# Side-chain swaps in a nanobody against a helix-turn-helix regulator

The target was a helix-turn-helix transcriptional regulator from Mycobacteriales, possibly just one domain of it. The modelled site lay mostly on helices, with contributions from a connecting loop and nearby strands.

Target sequence: MTIKKAQLGRVDVRRFNIEEVAGIIGTSPSAVREMHKYGRGPVMYLLGKRLVCDEADLVAWVDRQKAKTARGELADQFRDPAEIDGAA

Starting nanobody: QVQLQESGGGLVQPGGSLRLSCAASGRTISTDNMSWFRQAPGKEREFVAVASGLGGPPFYADSVQGRFTVSRDDAKNTVYLQMNSLKPEDTAVYYCAIFIVPRTSGIAGYWGQGTQVTVSA

In silico complex, binder last:
Amino acid sequence: MTIKKAQLGRVDVRRFNIEEVAGIIGTSPSAVREMHKYGRGPVMYLLGKRLVCDEADLVAWVDRQKAKTARGELADQFRDPAEIDGAA
Amino acid sequence: QVQLQESGGGLVQPGGSLRLSCAASGRTISTDNMSWFRQAPGKEREFVAVASGLGGPPFYADSVQGRFTVSRDDAKNTVYLQMNSLKPEDTAVYYCAIFIVPRTSGIAGYWGQGTQVTVSA
Repeated sequence: MTIKKAQLGRVDVRRFNIEEVAGIIGTSPSAVREMHKYGRGPVMYLLGKRLVCDEADLVAWVDRQKAKTARGELADQFRDPAEIDGAA
Repeated sequence: QVQLQESGGGLVQPGGSLRLSCAASGRTISTDNMSWFRQAPGKEREFVAVASGLGGPPFYADSVQGRFTVSRDDAKNTVYLQMNSLKPEDTAVYYCAIFIVPRTSGIAGYWGQGTQVTVSA
């Protein structure tokens, strides 16, 4: 029996390929490859011959971007806890 | 619940043009990265373009750079894919997708049903 794609509303995925990472973070697959080449992107590794990213590692990378760069109202909720404690 | 509905697919000759639309409901998409993917028979789904949220620039797969243009109309909660200079290798089902990265763990992906684009003489 084939599972039909027409039932997609929300898809929980554990591992992403380069194409999916590009869509998630809002860039191109070429840029994701470049980030990996220079050690700047989310943790990615080869599974066979395919470059993949585990969900937890992608989320962790996004969290690090927030911790480093967030500004604006209520941004403290994303900042390093040591910074938040220091500001109190 | 987030729902996405693609439209605008069809049969076109090589060199022709089509404009795809993706209308979103259940969520205001102005801050979301909205992506187009495509899947040809027997192949894995591949990235085509992303309309970045928050005023960011669009990005494209190398195979469509210069021929496809993604745009958004946030007032209509809709994104578009203008496809020019179409080639037979562009034949695929085209999907739009939103990926939401919440503060909690997990990435939520929402996909439309897809719209068929066929490029043949």

Residues are numbered sequentially along each chain, without an antibody numbering scheme. All structures and effects came from computation, and none from experiment. Each round altered the template, the best design up to that point, and was judged against it.

## Round 1: Phe99Asn

After Phe99Asn, the binder showed a large predicted loss in affinity. Phe99, in CDR3, had rested against the target's Gly23 and Ile24, whereas the variant could not be placed reliably. A small polar amide was probably a poor cover for this nonpolar patch.

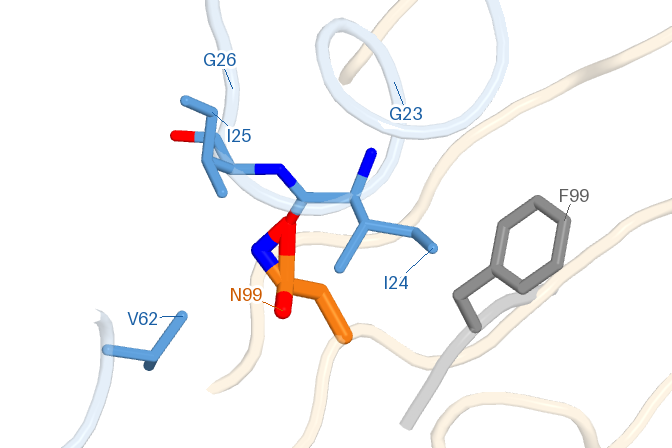
Phe99Asn near the target's Gly23 and Ile24, with the old side chain gray, the new one orange and target residues blue. Here and below, any dashes link polar atoms that lie close in one sampled model; the text counts only contacts that most of the models share.

## Round 2: Ile107Tyr

With Ile107Tyr, the binder's modelled hold on the target loosened sharply. Ile107, in CDR3, had nestled among the target's Phe16, Ile24, Glu55, Leu58 and Val59, with a backbone hydrogen bond to Glu55. No dependable binding arrangement emerged for tyrosine, whose ring may have been too large for this mostly hydrophobic pocket.

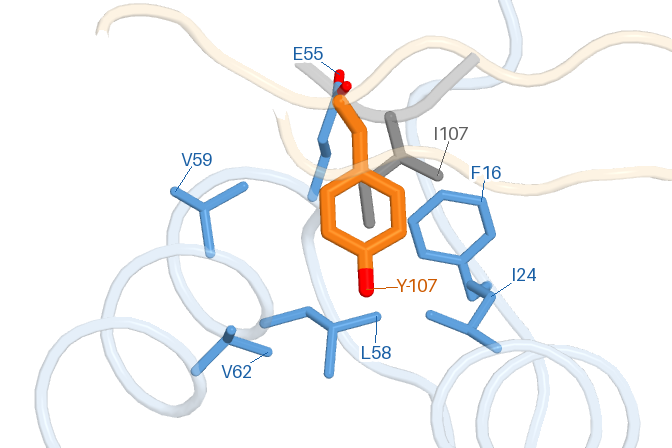
Ile107Tyr among the target's Phe16, Ile24, Glu55, Leu58, Val59 and Val62.

## Round 3: Gly109Ala

Predicted engagement of the target by the Gly109Ala variant persisted about unchanged. Gly109, in CDR3, had formed a main-chain hydrogen bond with the target's Val11, while alanine made no consistent contact. That bond apparently mattered little, and the starting design remained the template.

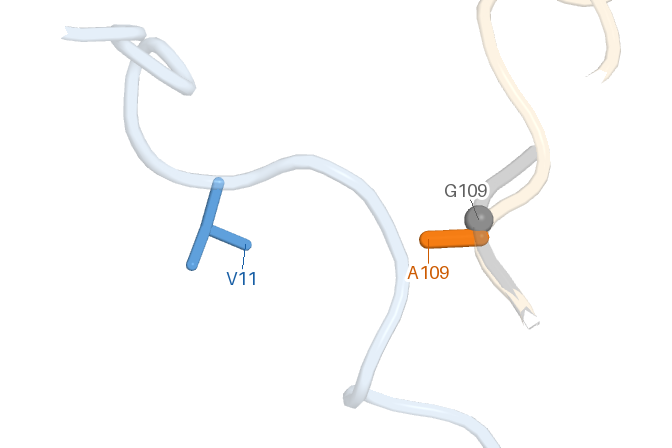
Gly109Ala beside the target's Val11.

## Round 4: Asn33Pro

Next to the template, the Asn33Pro variant was predicted to bind worse. Asn33, in CDR1, had hydrogen-bonded to the backbone of the target's Ile24 and leaned on Gly26. Proline cannot donate such a bond, which may have mattered in this template, and the variant's placement was uncertain.

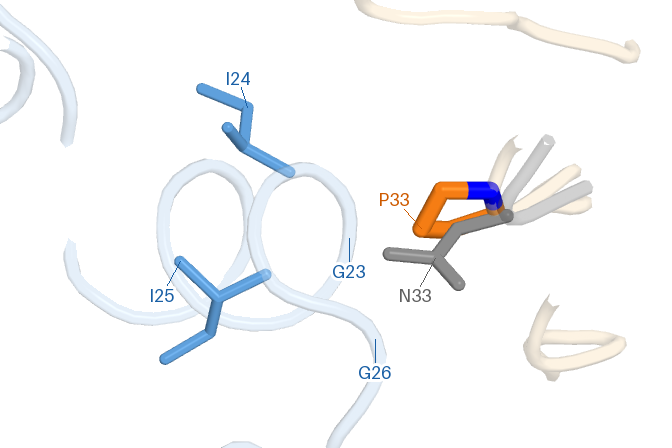
Asn33Pro near the target's Gly23, Ile24, Ile25 and Gly26.

## Round 5: Gly53Pro

The computed effect of Gly53Pro on binding was an improvement, and the variant became the template. Neither residue at this CDR2 position touched the target consistently, and the binder's Asn33 even lost its bond to the target's Ile24. The contacts did not explain the gain, though proline may have stiffened the loop in a useful shape.

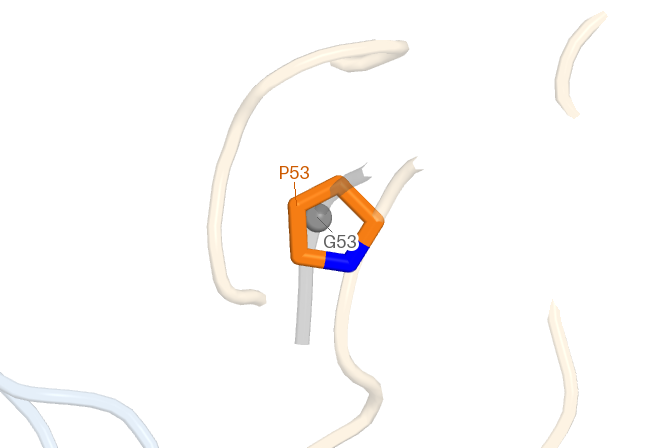
Gly53Pro, with no target residue close enough to be drawn.

## Round 6: Val101Ser

After Val101Ser, the binder showed a predicted loss in affinity. Val101, in CDR3, had only grazed the target's Ile24, Val59 and Val62. Serine lost those contacts, the binder shifted, and its Ile107 stopped packing against the target's Glu55. Even light hydrophobic contact may have helped to seat the loop.

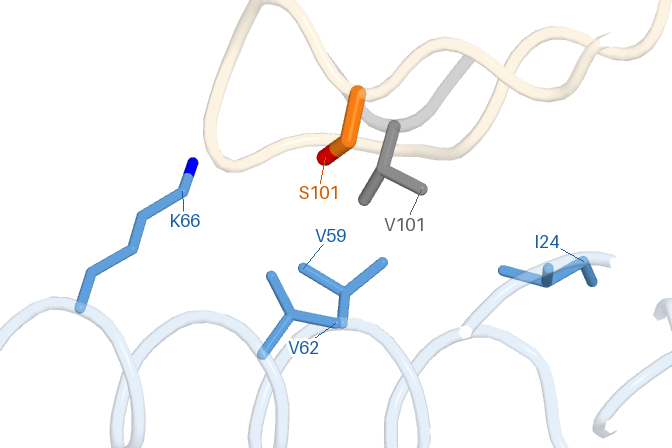
Val101Ser near the target's Ile24, Val59, Val62 and Lys66.

## Round 7: Val50Leu

With Val50Leu, the modelled hold loosened greatly. Val50, in CDR2, had fitted against the target's Gly26 and Thr27, but the leucine variant found no convincing position. Leucine is also hydrophobic, so its greater length or different branching was the likelier problem.

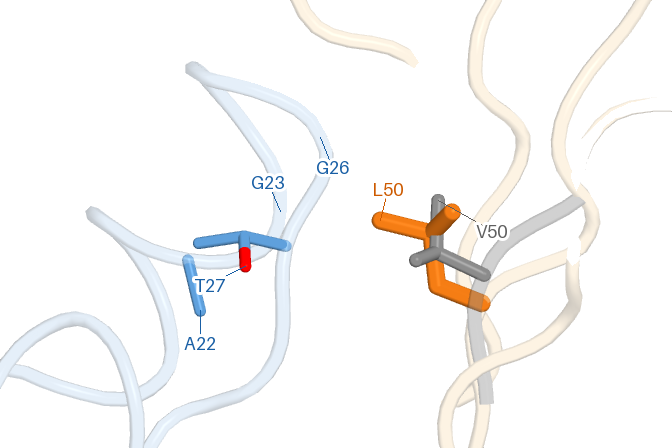
Val50Leu facing the target's Ala22, Gly23, Gly26 and Thr27.

## Round 8: Ser52Asn

Predicted engagement by the Ser52Asn variant intensified, making it the new template. Ser52, in CDR2, had just brushed the target's Gly26. Asparagine packed against that glycine and hydrogen-bonded to its backbone, suggesting that the longer amide reached a partner that serine could not. The binder's Asn33 also regained its bond to the target's Ile24, while giving up its packing on Gly26.

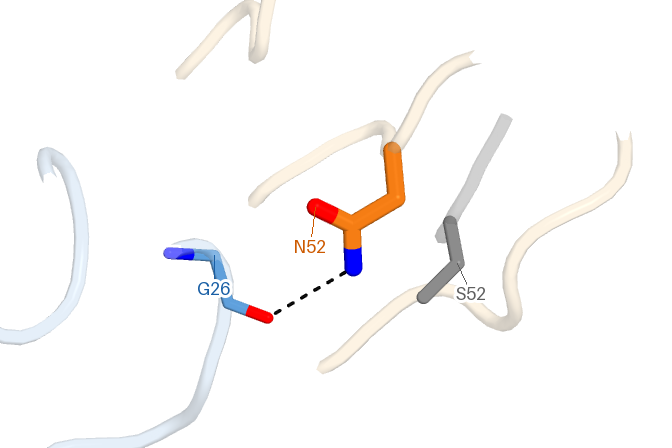
Ser52Asn beside the target's Gly26.

## Round 9: Val50His, Arg103Lys and Ser105Arg

Next to the template, the variant with Val50His, Arg103Lys and Ser105Arg was predicted to bind far worse. His50 lay against the target's Gly23, where valine had met Gly26 and Thr27. In CDR3, position 103 stayed marginal, while Arg105 traded serine's faint contact with the target's Val59 for a salt bridge to Asp63.

The binder shifted, and its Phe59 picked up the target's Glu19, Ala22 and Pro29. However, its framework residues Phe37 and Phe47 lost, respectively, their packing and backbone bond with Glu19, and its Asn33 lost the bond to Ile24. Crowding at position 50 was a plausible cause, though no swap was isolated.

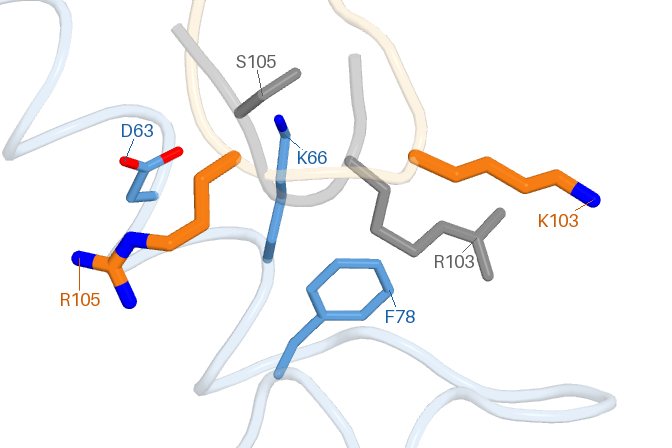
Arg103Lys and Ser105Arg near the target's Asp63, Lys66 and Phe78, with the old binder laid onto the new pose.

## Round 10: Ala108Ser

The computed effect of Ala108Ser on binding was roughly neutral, and the template stayed. Neither residue at this CDR3 position made lasting contact with the target, so the added hydroxyl presumably had little to gain or disturb.

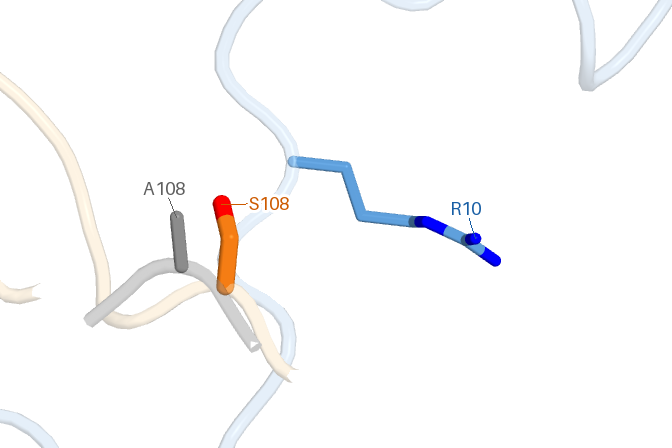
Ala108Ser near the target's Arg10.

## Round 11: Val101Pro, Arg103Glu and Tyr110Gly

After Val101Pro, Arg103Glu and Tyr110Gly, the binder showed a predicted loss in affinity. Proline gave up Val101's packing against the target's Val62. Glu103 skimmed the target's Val59 and Lys66, where arginine had skimmed Asp63 and Lys66, and position 110 had no stable contact before or after. The binder moved, and its Phe47 left the target's Gly23. Losing the valine contact echoed round 6, but any of these CDR3 swaps could have contributed.

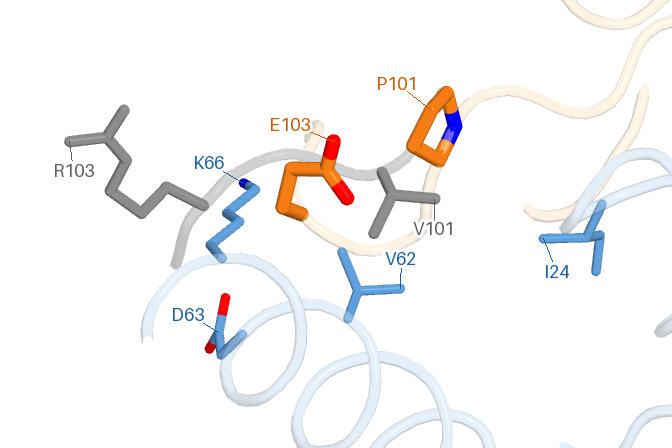
Arg103Glu and Val101Pro near the target's Ile24, Val62, Asp63 and Lys66.

## Round 12: Ser35Tyr

With Ser35Tyr, the modelled hold loosened drastically. Ser35, in CDR1, had sat just within reach of the target's Gly23, and the variant yielded no trustworthy complex. The light contact probably concealed a narrow gap with no room for a ring.

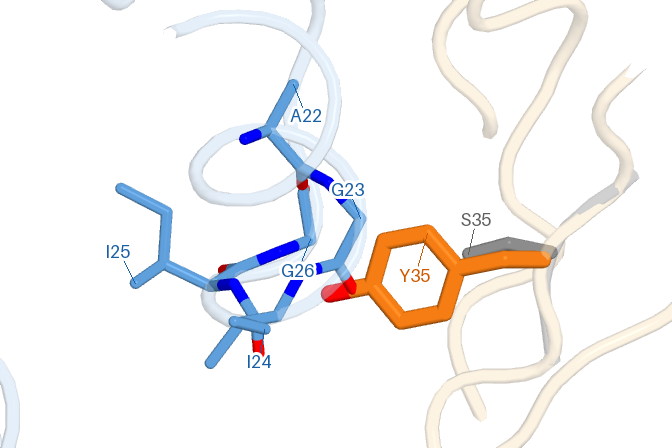
Ser35Tyr near the target's Ala22 to Gly26, with the variant laid onto the earlier design's pose.

## Round 13: Asn33Pro, Ala108Ser and Gly109Ala

Predicted engagement by the variant with Asn33Pro, Ala108Ser and Gly109Ala stayed about level, and the template was retained. Pro33 exchanged the hydrogen bond to the target's Ile24 for slight contact with Gly23. Ser108 remained clear of the target, and Ala109 newly grazed its Arg14. Proline had been costly in round 4, so context seemed to matter, perhaps because the binder's Asn52 now anchored the neighbouring target backbone.

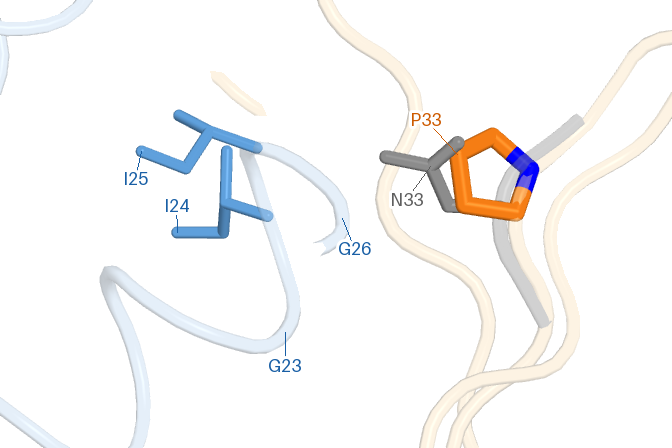
Asn33Pro near the target's Gly23, Ile24, Ile25 and Gly26.

## Round 14: Phe99Tyr, Ile107Tyr and Tyr110Glu

Next to the template, the variant with Phe99Tyr, Ile107Tyr and Tyr110Glu was predicted to bind much worse. Phe99 and Ile107 had covered the hydrophobic surface around the target's Ile24, while Tyr110 had made no regular contact. The variant could not be positioned with confidence. Ile107Tyr had been very damaging alone and could have accounted for this, leaving the other swaps unresolved.

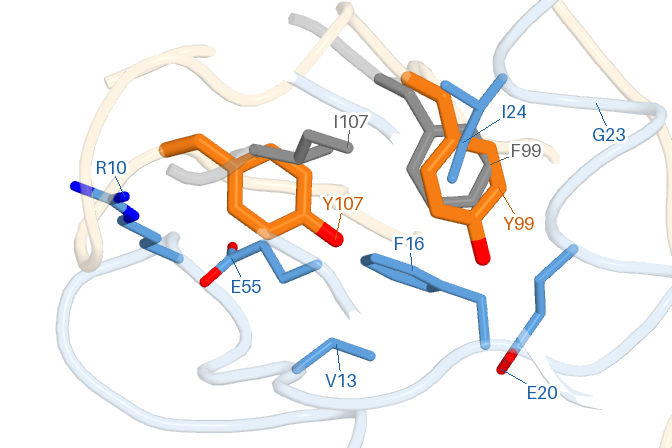
Ile107Tyr and Phe99Tyr near the target's Phe16, Glu20, Gly23, Ile24 and Glu55, with the variant laid onto the earlier design's pose.

## Round 15: Ile107Asp

The computed effect of Ile107Asp on binding was a steep reduction. Aspartate kept neither the hydrophobic packing nor the backbone bond to the target's Glu55. The binder slid, and its Phe47 left the target's Ala22 and Gly23. New contacts from the binder's Asn33, Phe99 and Pro102 did not compensate. Burying a charge beside an acidic residue is costly, and together with the tyrosine result this suggested a pocket selective for both shape and nonpolar character.

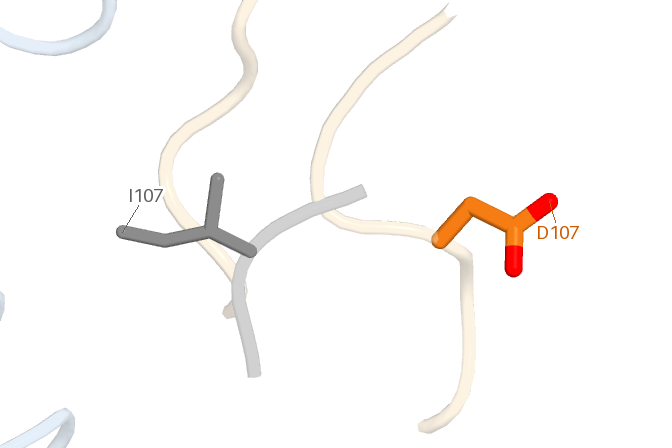
Ile107Asp, with the old binder laid onto the new pose and no target residue close enough to be drawn.

## Round 16: Phe99Trp

After Phe99Trp, the binder showed approximate parity in predicted affinity, and the swap was not kept. Tryptophan preserved the packing on the target's Gly23 and Ile24 and extended to Phe16 and Glu20. However, the binder shifted, bringing its Arg103 near the target's Lys66. Repulsion between those positive charges may have offset the broader contact.

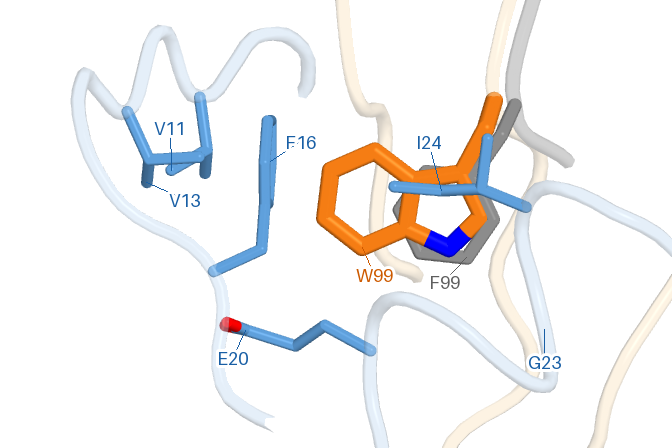
Phe99Trp near the target's Phe16, Glu20, Gly23 and Ile24.

## Round 17: Asn33Pro, Pro102Ser and Gly109Asp

With Asn33Pro, Pro102Ser and Gly109Asp, the modelled hold tightened, and all three entered the template. Pro33 gave up the bond to the target's Ile24 and lightly touched Gly23 and Gly26. In CDR3, where neither replaced residue had made steady contact, Ser102 brushed the target's Val59 and Asp109 formed a salt bridge with its Arg14.

The binder's Val101 also gained packing on the target's Val59, and its Arg103 formed a salt bridge with Asp63. Charge pairing and a loop freed from Pro102 were plausible reasons for the gain, but no single swap could be credited.

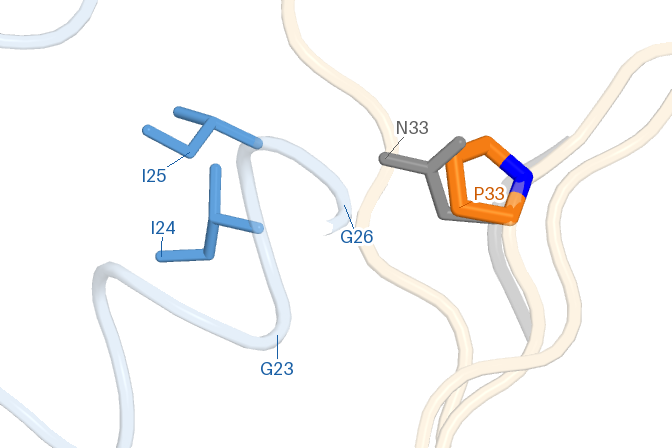
Asn33Pro beside the target's Gly23, Ile24, Ile25 and Gly26.

## Round 18: Val50His, Phe59His and Arg103Lys

Predicted engagement by the variant with Val50His, Phe59His and Arg103Lys waned severely. His50 kept the target's Gly26 but exchanged Thr27 for Gly23, and the binder's Asn52 lost its packing on Gly26. In CDR2, His59 still met the target's Thr27 and Ser28, while Lys103 preserved the salt bridge to Asp63. Suspicion again fell on bulk at position 50, although Val50His was never tried apart from Arg103Lys.

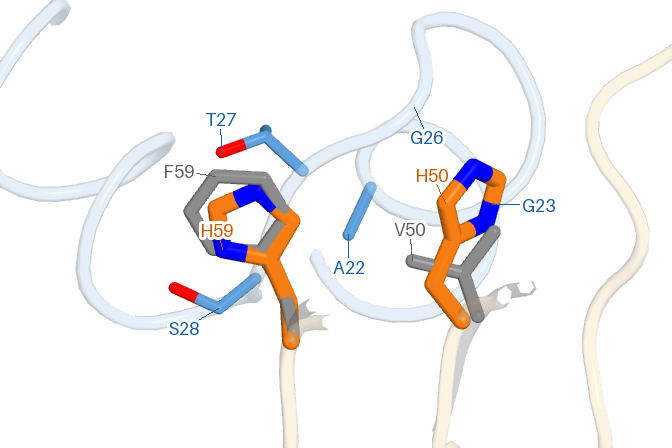
Phe59His and Val50His facing the target's Ala22, Gly23, Gly26, Thr27 and Ser28.

## Round 19: Phe99Asn

Next to the template, the Phe99Asn variant was predicted to bind worse. Asparagine still touched the target's Ile24 but no longer covered Gly23. The penalty was milder than in round 1, perhaps because the contacts gained since then kept the binder in place.

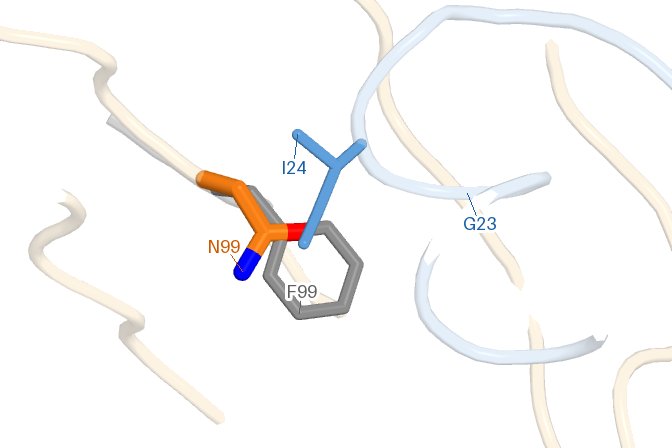
Phe99Asn beside the target's Gly23 and Ile24.

## The resulting design

The best design was the template from round 17, carrying Asn33Pro, Ser52Asn, Gly53Pro, Pro102Ser and Gly109Asp. It was predicted to bind far better than the starting nanobody, with a confidently modelled interface.

Final nanobody: QVQLQESGGGLVQPGGSLRLSCAASGRTISTDPMSWFRQAPGKEREFVAVANPLGGPPFYADSVQGRFTVSRDDAKNTVYLQMNSLKPEDTAVYYCAIFIVSRTSGIADYWGQGTQVTVSA

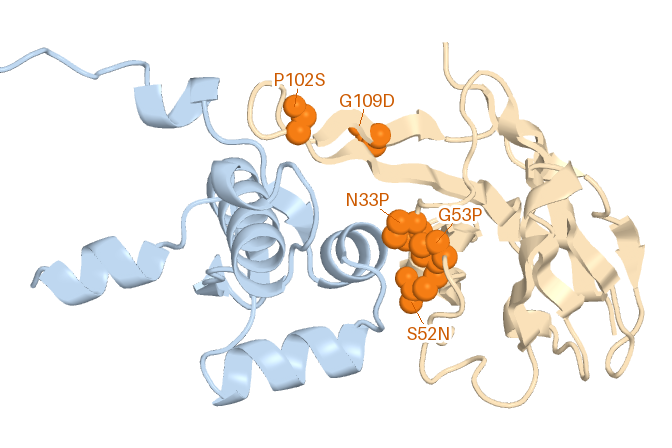
The final complex, with the target pale blue, the binder pale orange and side chains that differ from the start as orange spheres.

## What this target wanted from a binder

The predictions favored a hydrophobic CDR3 core. This meant isoleucine at 107 in the pocket by the target's Phe16, Ile24, Leu58 and Val59, phenylalanine or tryptophan at 99 over Gly23 and Ile24, and valine at 101 against Val59 and Val62.

Around the target's Gly23 to Thr27, they favored compact binder residues, Ser35 and Val50, with Asn52 bonding to the target backbone and Pro53 beside it. The best design also paired its Asp109 and Arg103 with the target's Arg14 and Asp63. Its framework supplied Phe37 and Phe47 against the helix bearing the target's Glu19, and Glu44 opposite the target's Arg50, though these were never varied.

The predictions argued against enlarging binder positions 35 or 50, placing small polar residues at 99 or 101, and putting tyrosine or aspartate at 107. Proline at 33 appeared to depend on the other swaps present.